Substitutions in an antibody Fv against a Paenibacillus G39P domain protein

The binder covers a mostly helical surface of the replicative helicase inhibitor G39P N-terminal domain-containing protein from Paenibacillus. That surface takes in the first helix, the loop after it and parts of later helices, and mixes hydrophobic side chains with amides and charges. Nothing here has been assayed, so every structure and every effect on binding is a model's prediction.

The target sequence, which may be one domain of the protein: MTRNELNKLFLIINNAYQNFSIDEVKMTFWHNMLEDFPFEIALSNLRQHVYTEKYPPTIADIRKPLEVELANYLQLKEATQHRLKMMEEWHYRAVIKGEAAYD

The starting antibody Fv: VH: QVQLVESGGGLVQPGRSLRLSCAASGFTLSRYDVHWVRQVPGKGLEWVSGILVLRGSKVYADFVKGRFTIARDNAKNSLFLQMNSLRAEDTALYYCAKLNSLFDDYSFGMDVWGQGTTVTVSS VL: AIQMTQSPSSLSASVGDRVTITCRTSQTYQSLVNWYQQKPGKAPKLLIYDTDELQSGVPSRFSGSGYGTDFTLTISSLQPEDFATYFCQQVGGRPYAFGQGTKVEIK

HC and LC mark the binder's heavy and light chains, and numbering runs sequentially along each chain rather than by an antibody scheme. Each design is made from the best design so far, initially the starting Fv.

HC T28N, HC R55Y and LC D50N together are expected to weaken the complex greatly. No reliable pose emerges, so only the old contacts offer clues. HC R55 in CDR-H2 hydrogen bonds to the backbone of target A16, V50 and E53, and LC D50 in CDR-L2 forms a salt bridge with target K8, while HC T28 has no lasting contact. Losing either charged side chain could matter, and the starting Fv is kept.

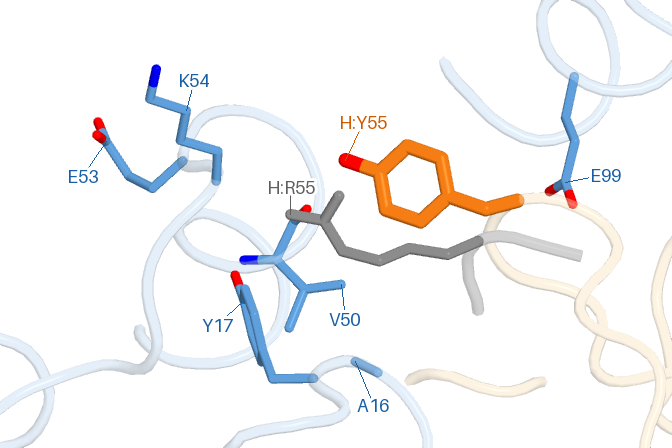
HC R55Y, laid onto the earlier pose near target A16, V50 and E53, with the old side chain gray, the new one orange and target residues blue. Dashes in these pictures mark polar contacts in a single prediction; some don't hold up in repeat predictions, and the text doesn't count them.

Incorporating HC D104E, LC Q30A and LC G93L is predicted to boost affinity. In CDR-H3, HC D104 lies near the like charge of target E88, whereas the glutamate has no steady contact. In CDR-L1, alanine settles against target M27, which the glutamine only grazes. In CDR-L3, leucine lightly reaches target L11, N14 and I22. Less repulsion and a better hydrophobic fit may both help, although HC L54 and HC R55 lose their contacts with target V50. All three substitutions carry forward.

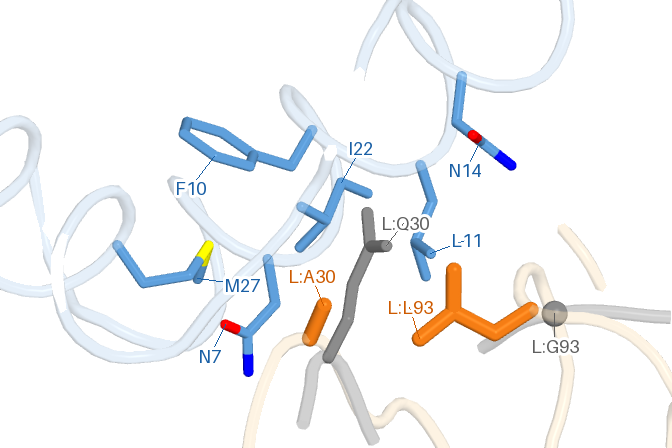
LC Q30A and LC G93L beside target L11, N14, I22 and M27.

HC R31N with HC F103S, against the best design so far, gives weaker predicted binding. The HC F103 ring in CDR-H3 rests on target I12, L43, L46 and R47, a largely hydrophobic patch, while serine offers only a backbone hydrogen bond to target R47. In CDR-H1, HC R31 trades a salt bridge with target D103 for contact with target L84. Uncovering the patch is a plausible cost, though the lost bridge may add to it.

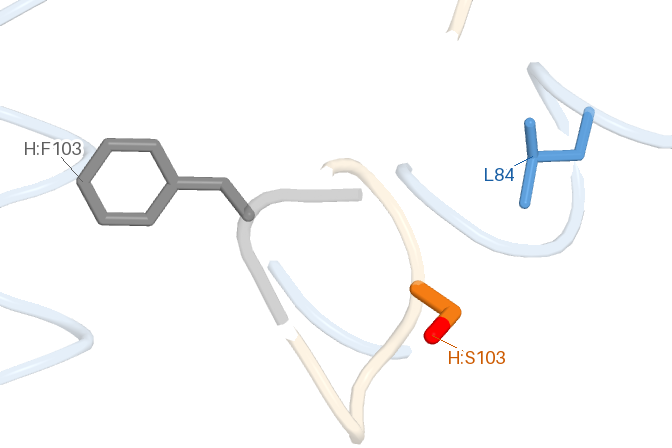
HC F103S, with the old binder laid onto the new pose and target L84 drawn.

With HC D33Y and LC D50N, the binder is predicted to underperform the best design so far. The CDR-H1 tyrosine lies against target N15 and hydrogen bonds to its backbone, where aspartate hardly reaches. However, neutral LC N50 gives up the salt bridge to target K8, and the pose shifts, drawing HC L54 and HC R55 off target A16. The new contacts apparently do not repay these losses.

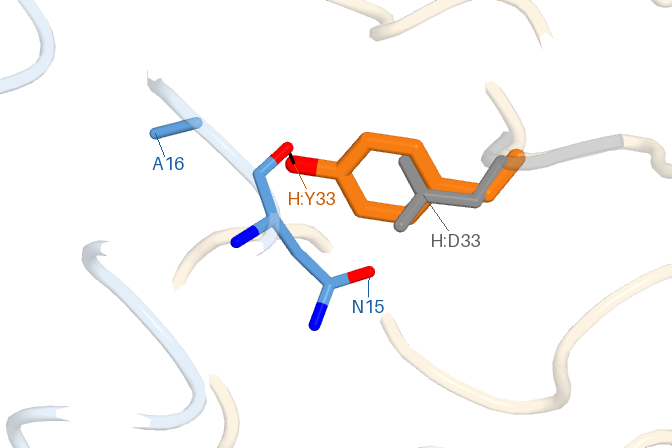
HC D33Y near target N15 and A16, with the old binder laid onto the new pose.

HC F103R and HC D105L are expected to weaken the complex severely, and the binder cannot be placed with confidence. HC D105 has no regular target contact to lose. The arginine, though, would bring a positive charge onto the hydrophobic patch and next to target R47, which makes it the likelier cause.

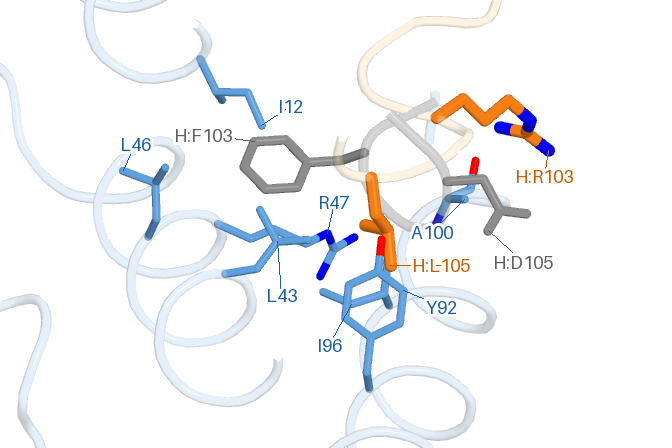
HC F103R and HC D105L, laid onto the earlier pose, with target I12, L43, L46 and R47 among the residues drawn.

Introducing HC R55Y and HC E104V should reduce affinity, according to the model. Tyrosine only brushes target A16 and lacks the arginine's hydrogen bonds to the backbone of target A16 and E53. Valine adds just a faint contact with target R47. The pose also shifts, bringing HC F103 against target Y51 and H91, so the loss cannot be assigned to either substitution.

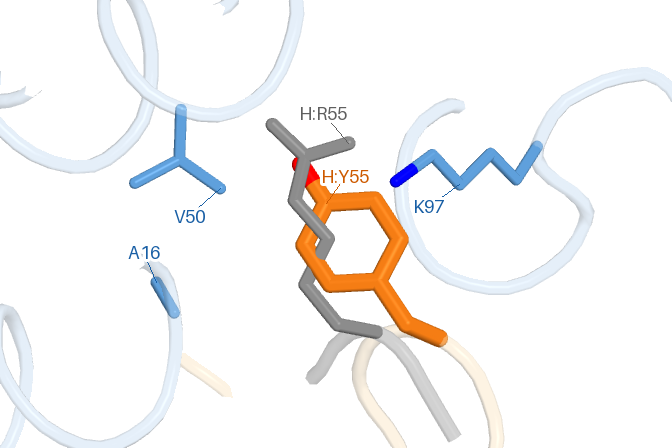
HC R55Y near target A16 and V50, with the old binder laid onto the new pose.

For HC R55G with LC R94K, predicted binding is stronger than in the best design so far. Glycine also gives up the arginine's hydrogen bonds, so they are evidently dispensable, and the CDR-L3 lysine makes no steady contact. The gains appear elsewhere: HC L54 meets target N15 in place of HC L52, and HC F103 extends to target V50. A small, flexible residue may let CDR-H2 settle differently, but neither substitution is tested alone. Both carry forward.

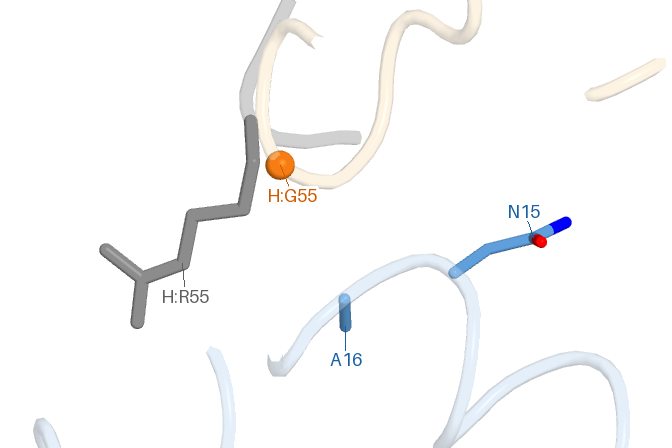
HC R55G beside target N15 and A16, with the old binder laid onto the new pose.

Carrying LC A30D, LC D50Y and LC L93F, the binder is predicted to fall far short of the best design so far, with no dependable pose. Aspartate would put a charge where alanine meets hydrophobic target I22 and M27, tyrosine removes the salt bridge to target K8, and phenylalanine adds bulk beside target L11. Any of these could be responsible.

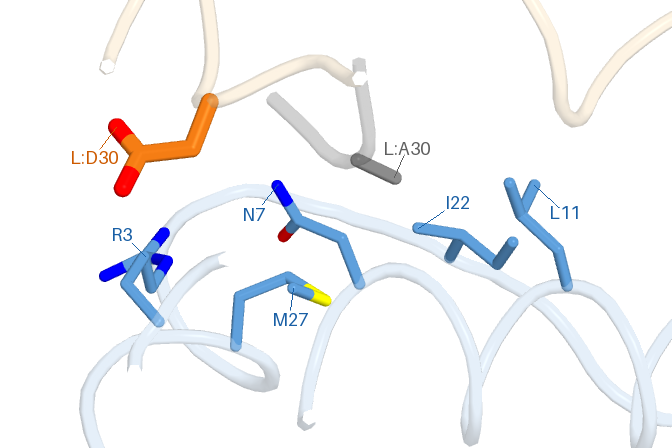
LC A30D, laid onto the earlier pose near target L11, I22 and M27.

HC S57P, LC D50E and LC G92D are expected to destabilize the complex greatly, leaving its pose uncertain. Glutamate keeps the charge facing target K8 but lengthens the reach. Aspartate puts a charge where LC G92 skims target L11 and N15, and proline constrains CDR-H2 near target Q18. Keeping an acid opposite target K8 is not enough in this combination.

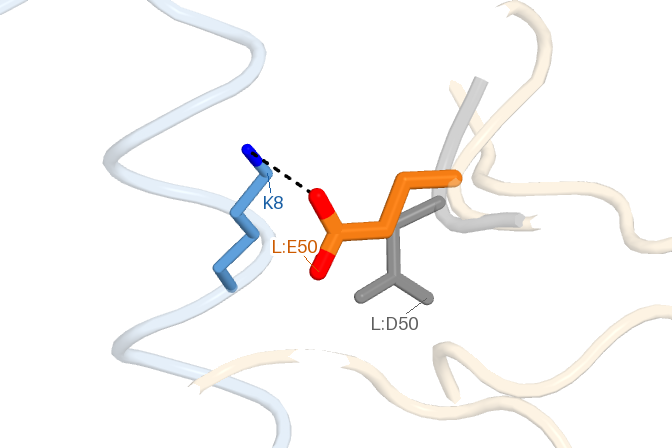
LC D50E and target K8.

Adding HC V53F and LC S31T is predicted to leave affinity about the same. Neither residue at HC 53 engages the target steadily, and LC 31 hydrogen bonds to target N7 through its backbone, which threonine does as serine did. As the pose shifts, HC F108 gains target K8 while LC L93 loses target L11. Neither substitution is kept.

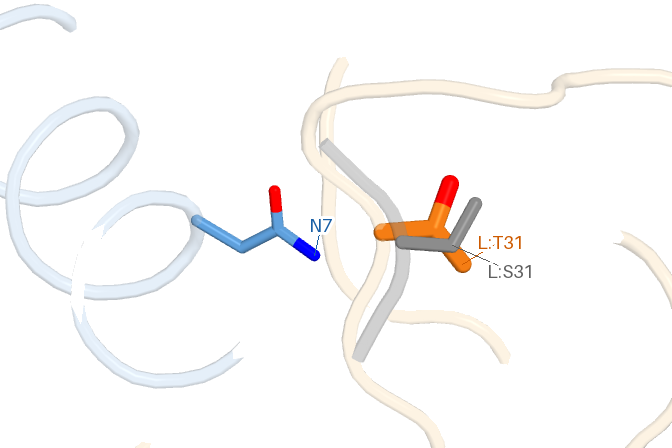
LC S31T and target N7.

Set against the best design so far, HC V53F with LC G92S is modelled as much weaker. The phenylalanine again makes no lasting contact, and serine grazes target L11 but, unlike glycine, not target N15. The pose moves, parting HC L54 from target N15 and LC L93 from target L11, while LC Y67 gains a hydrogen bond to target R3. These modest changes do not explain so large a drop.

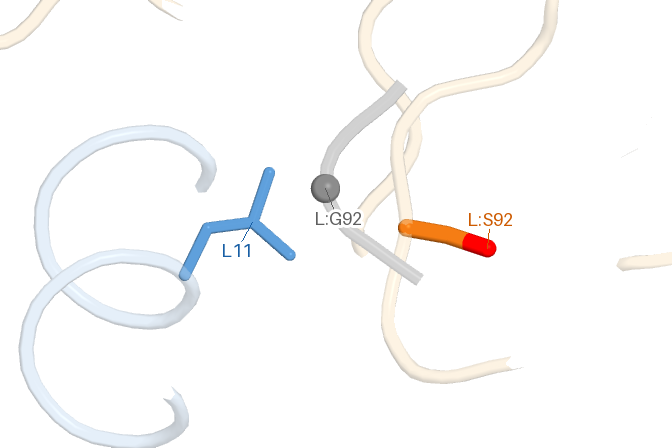
LC G92S and target L11.

With LC L32W and LC L93W, the binder is predicted to perform far below the best design so far, and no convincing complex forms. LC L32 fits against target N7, K8 and L11 on the first helix, and LC L93 also leans on target L11. Two large indole rings probably overcrowd that spot.

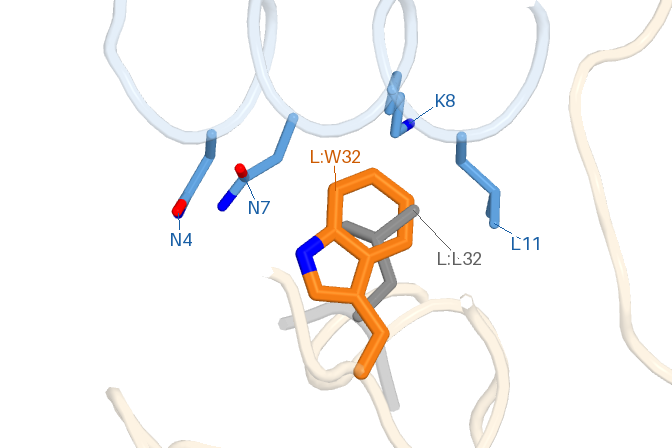
LC L32W beside target N4, N7, K8 and L11.

LC G92S with LC P95L is expected to strengthen the complex. Serine again only skims target L11, and neither residue at LC 95 holds a target contact. LC K94 now lies against target N15 and HC F108 against target K8, while LC L32 loses target N7 and LC L93 loses target L11. Removing the proline may let CDR-L3 rearrange around the serine, whose earlier pairing fared so differently. Both substitutions carry forward.

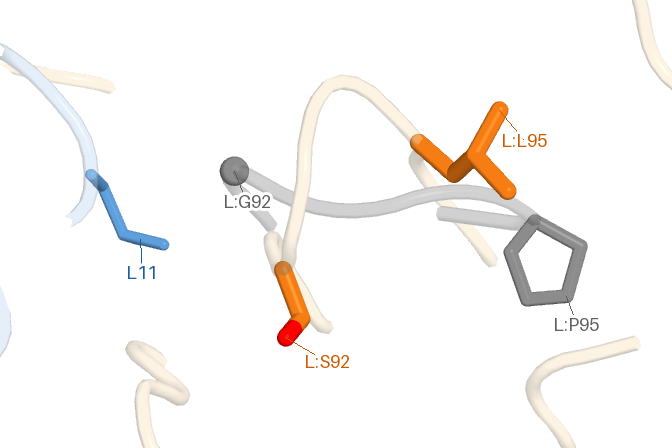
LC G92S and LC P95L, with target L11.

Incorporating HC E104A and LC K94R is predicted to leave affinity essentially unaltered. Alanine drops a faint contact with target R47. Where lysine rests on target N14 and N15, arginine hydrogen bonds to the backbone of target N14 and lies along target N15 and Q18. HC S57 also hydrogen bonds to target Q18. These exposed bonds may do little more than replace bonds to water, and the pair is not kept.

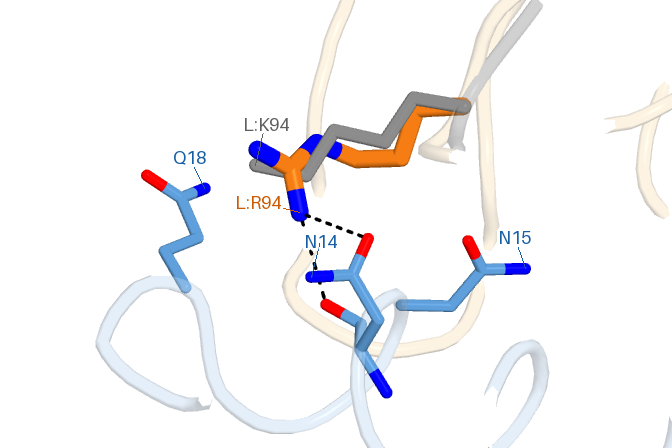
LC K94R beside target N14, N15 and Q18.

LC Y29G with LC L32N is far weaker in prediction than the best design so far. The tyrosine covers target I22, D23 and M27, whereas glycine makes only a backbone hydrogen bond to target E24. Asparagine hovers near target K8 and L11 without the leucine's close fit. Both substitutions strip nonpolar surface from CDR-L1, which likely accounts for the drop.

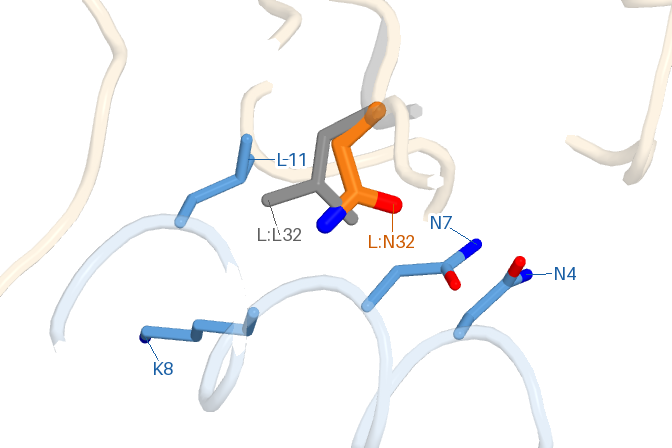
LC L32N near target N4, N7, K8 and L11, with the old binder laid onto the new pose.

Given HC F103D and LC D50Y, the binder is expected to trail the best design so far by a wide margin, and its placement is unreliable. Aspartate could in principle pair with target R47, but it cannot cover target I12, L43, L46 and V50 as the ring does. Tyrosine again removes the salt bridge to target K8, so the blame cannot be divided.

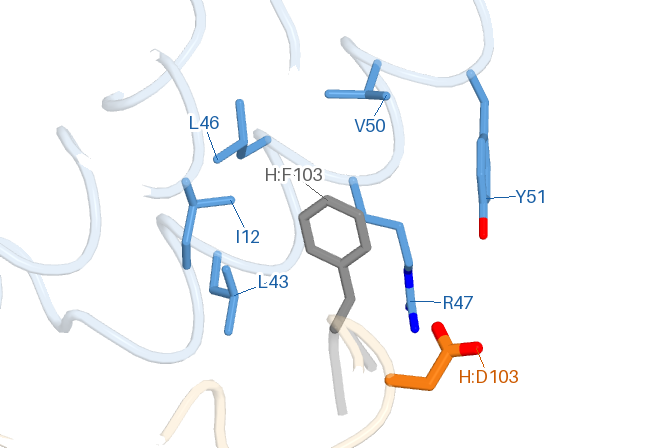
HC F103D, laid onto the earlier pose near target I12, L43, L46, R47 and V50.

HC G55Y and HC F103W are expected to weaken the complex. Tryptophan reaches the same target residues as phenylalanine, and tyrosine gains contact with target A16, yet LC Y29 and LC A30 both lose target M27. Added bulk in the heavy chain may ease the light chain off its site.

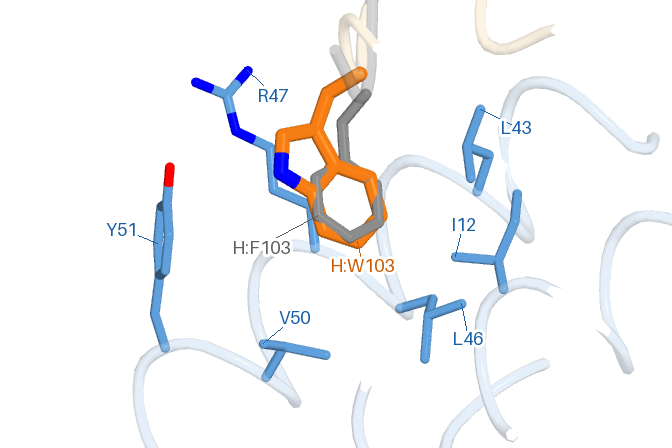
HC F103W beside target I12, L43, L46, R47 and V50.

The best design overall carries HC R55G and D104E, with LC Q30A, G92S, G93L, R94K and P95L. It is predicted to bind far better than the starting Fv, with a confidently modelled interface.

Its sequence: VH: QVQLVESGGGLVQPGRSLRLSCAASGFTLSRYDVHWVRQVPGKGLEWVSGILVLGGSKVYADFVKGRFTIARDNAKNSLFLQMNSLRAEDTALYYCAKLNSLFEDYSFGMDVWGQGTTVTVSS VL: AIQMTQSPSSLSASVGDRVTITCRTSQTYASLVNWYQQKPGKAPKLLIYDTDELQSGVPSRFSGSGYGTDFTLTISSLQPEDFATYFCQQVSLKLYAFGQGTKVEIK

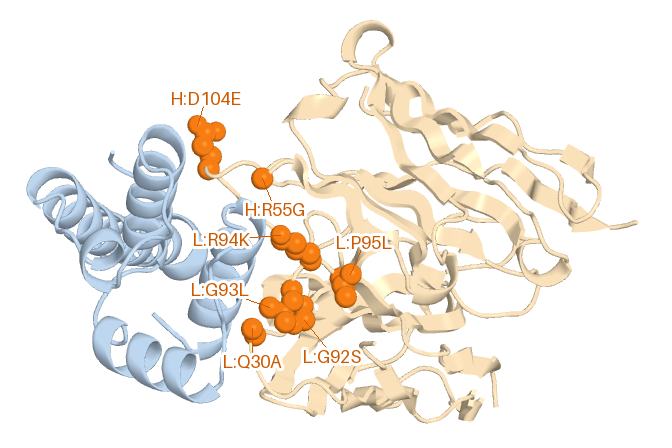
The final complex, with the target pale blue, the binder pale orange and side chains that differ from the start as orange spheres.

For this target, the predictions favor close hydrophobic packing supported by a well-placed charge. HC 103 suits phenylalanine over target I12, L43, L46, R47 and V50. LC 50 suits aspartate opposite target K8, and every design that replaces it fares worse. LC 32 suits leucine against target K8 and L11, while a tyrosine at LC 29 and a small nonpolar residue at LC 30 cover target M27. The unvaried HC Y106 and HC F108 add aromatic contact along the first helix, and HC L54 rests on target N15 and A16. Glycine at HC 55 and a CDR-L3 with serine at LC 92 and leucine at LC 93 and LC 95 accompany the predicted gains.

The predictions argue against polar, charged or larger residues at HC 103, tyrosine at HC 55, added bulk or charge around target L11, and trimming the large CDR-L1 side chains. Because substitutions always come in groups, these preferences remain inferences, and extra hydrogen bonds alone do not signal a better predicted complex.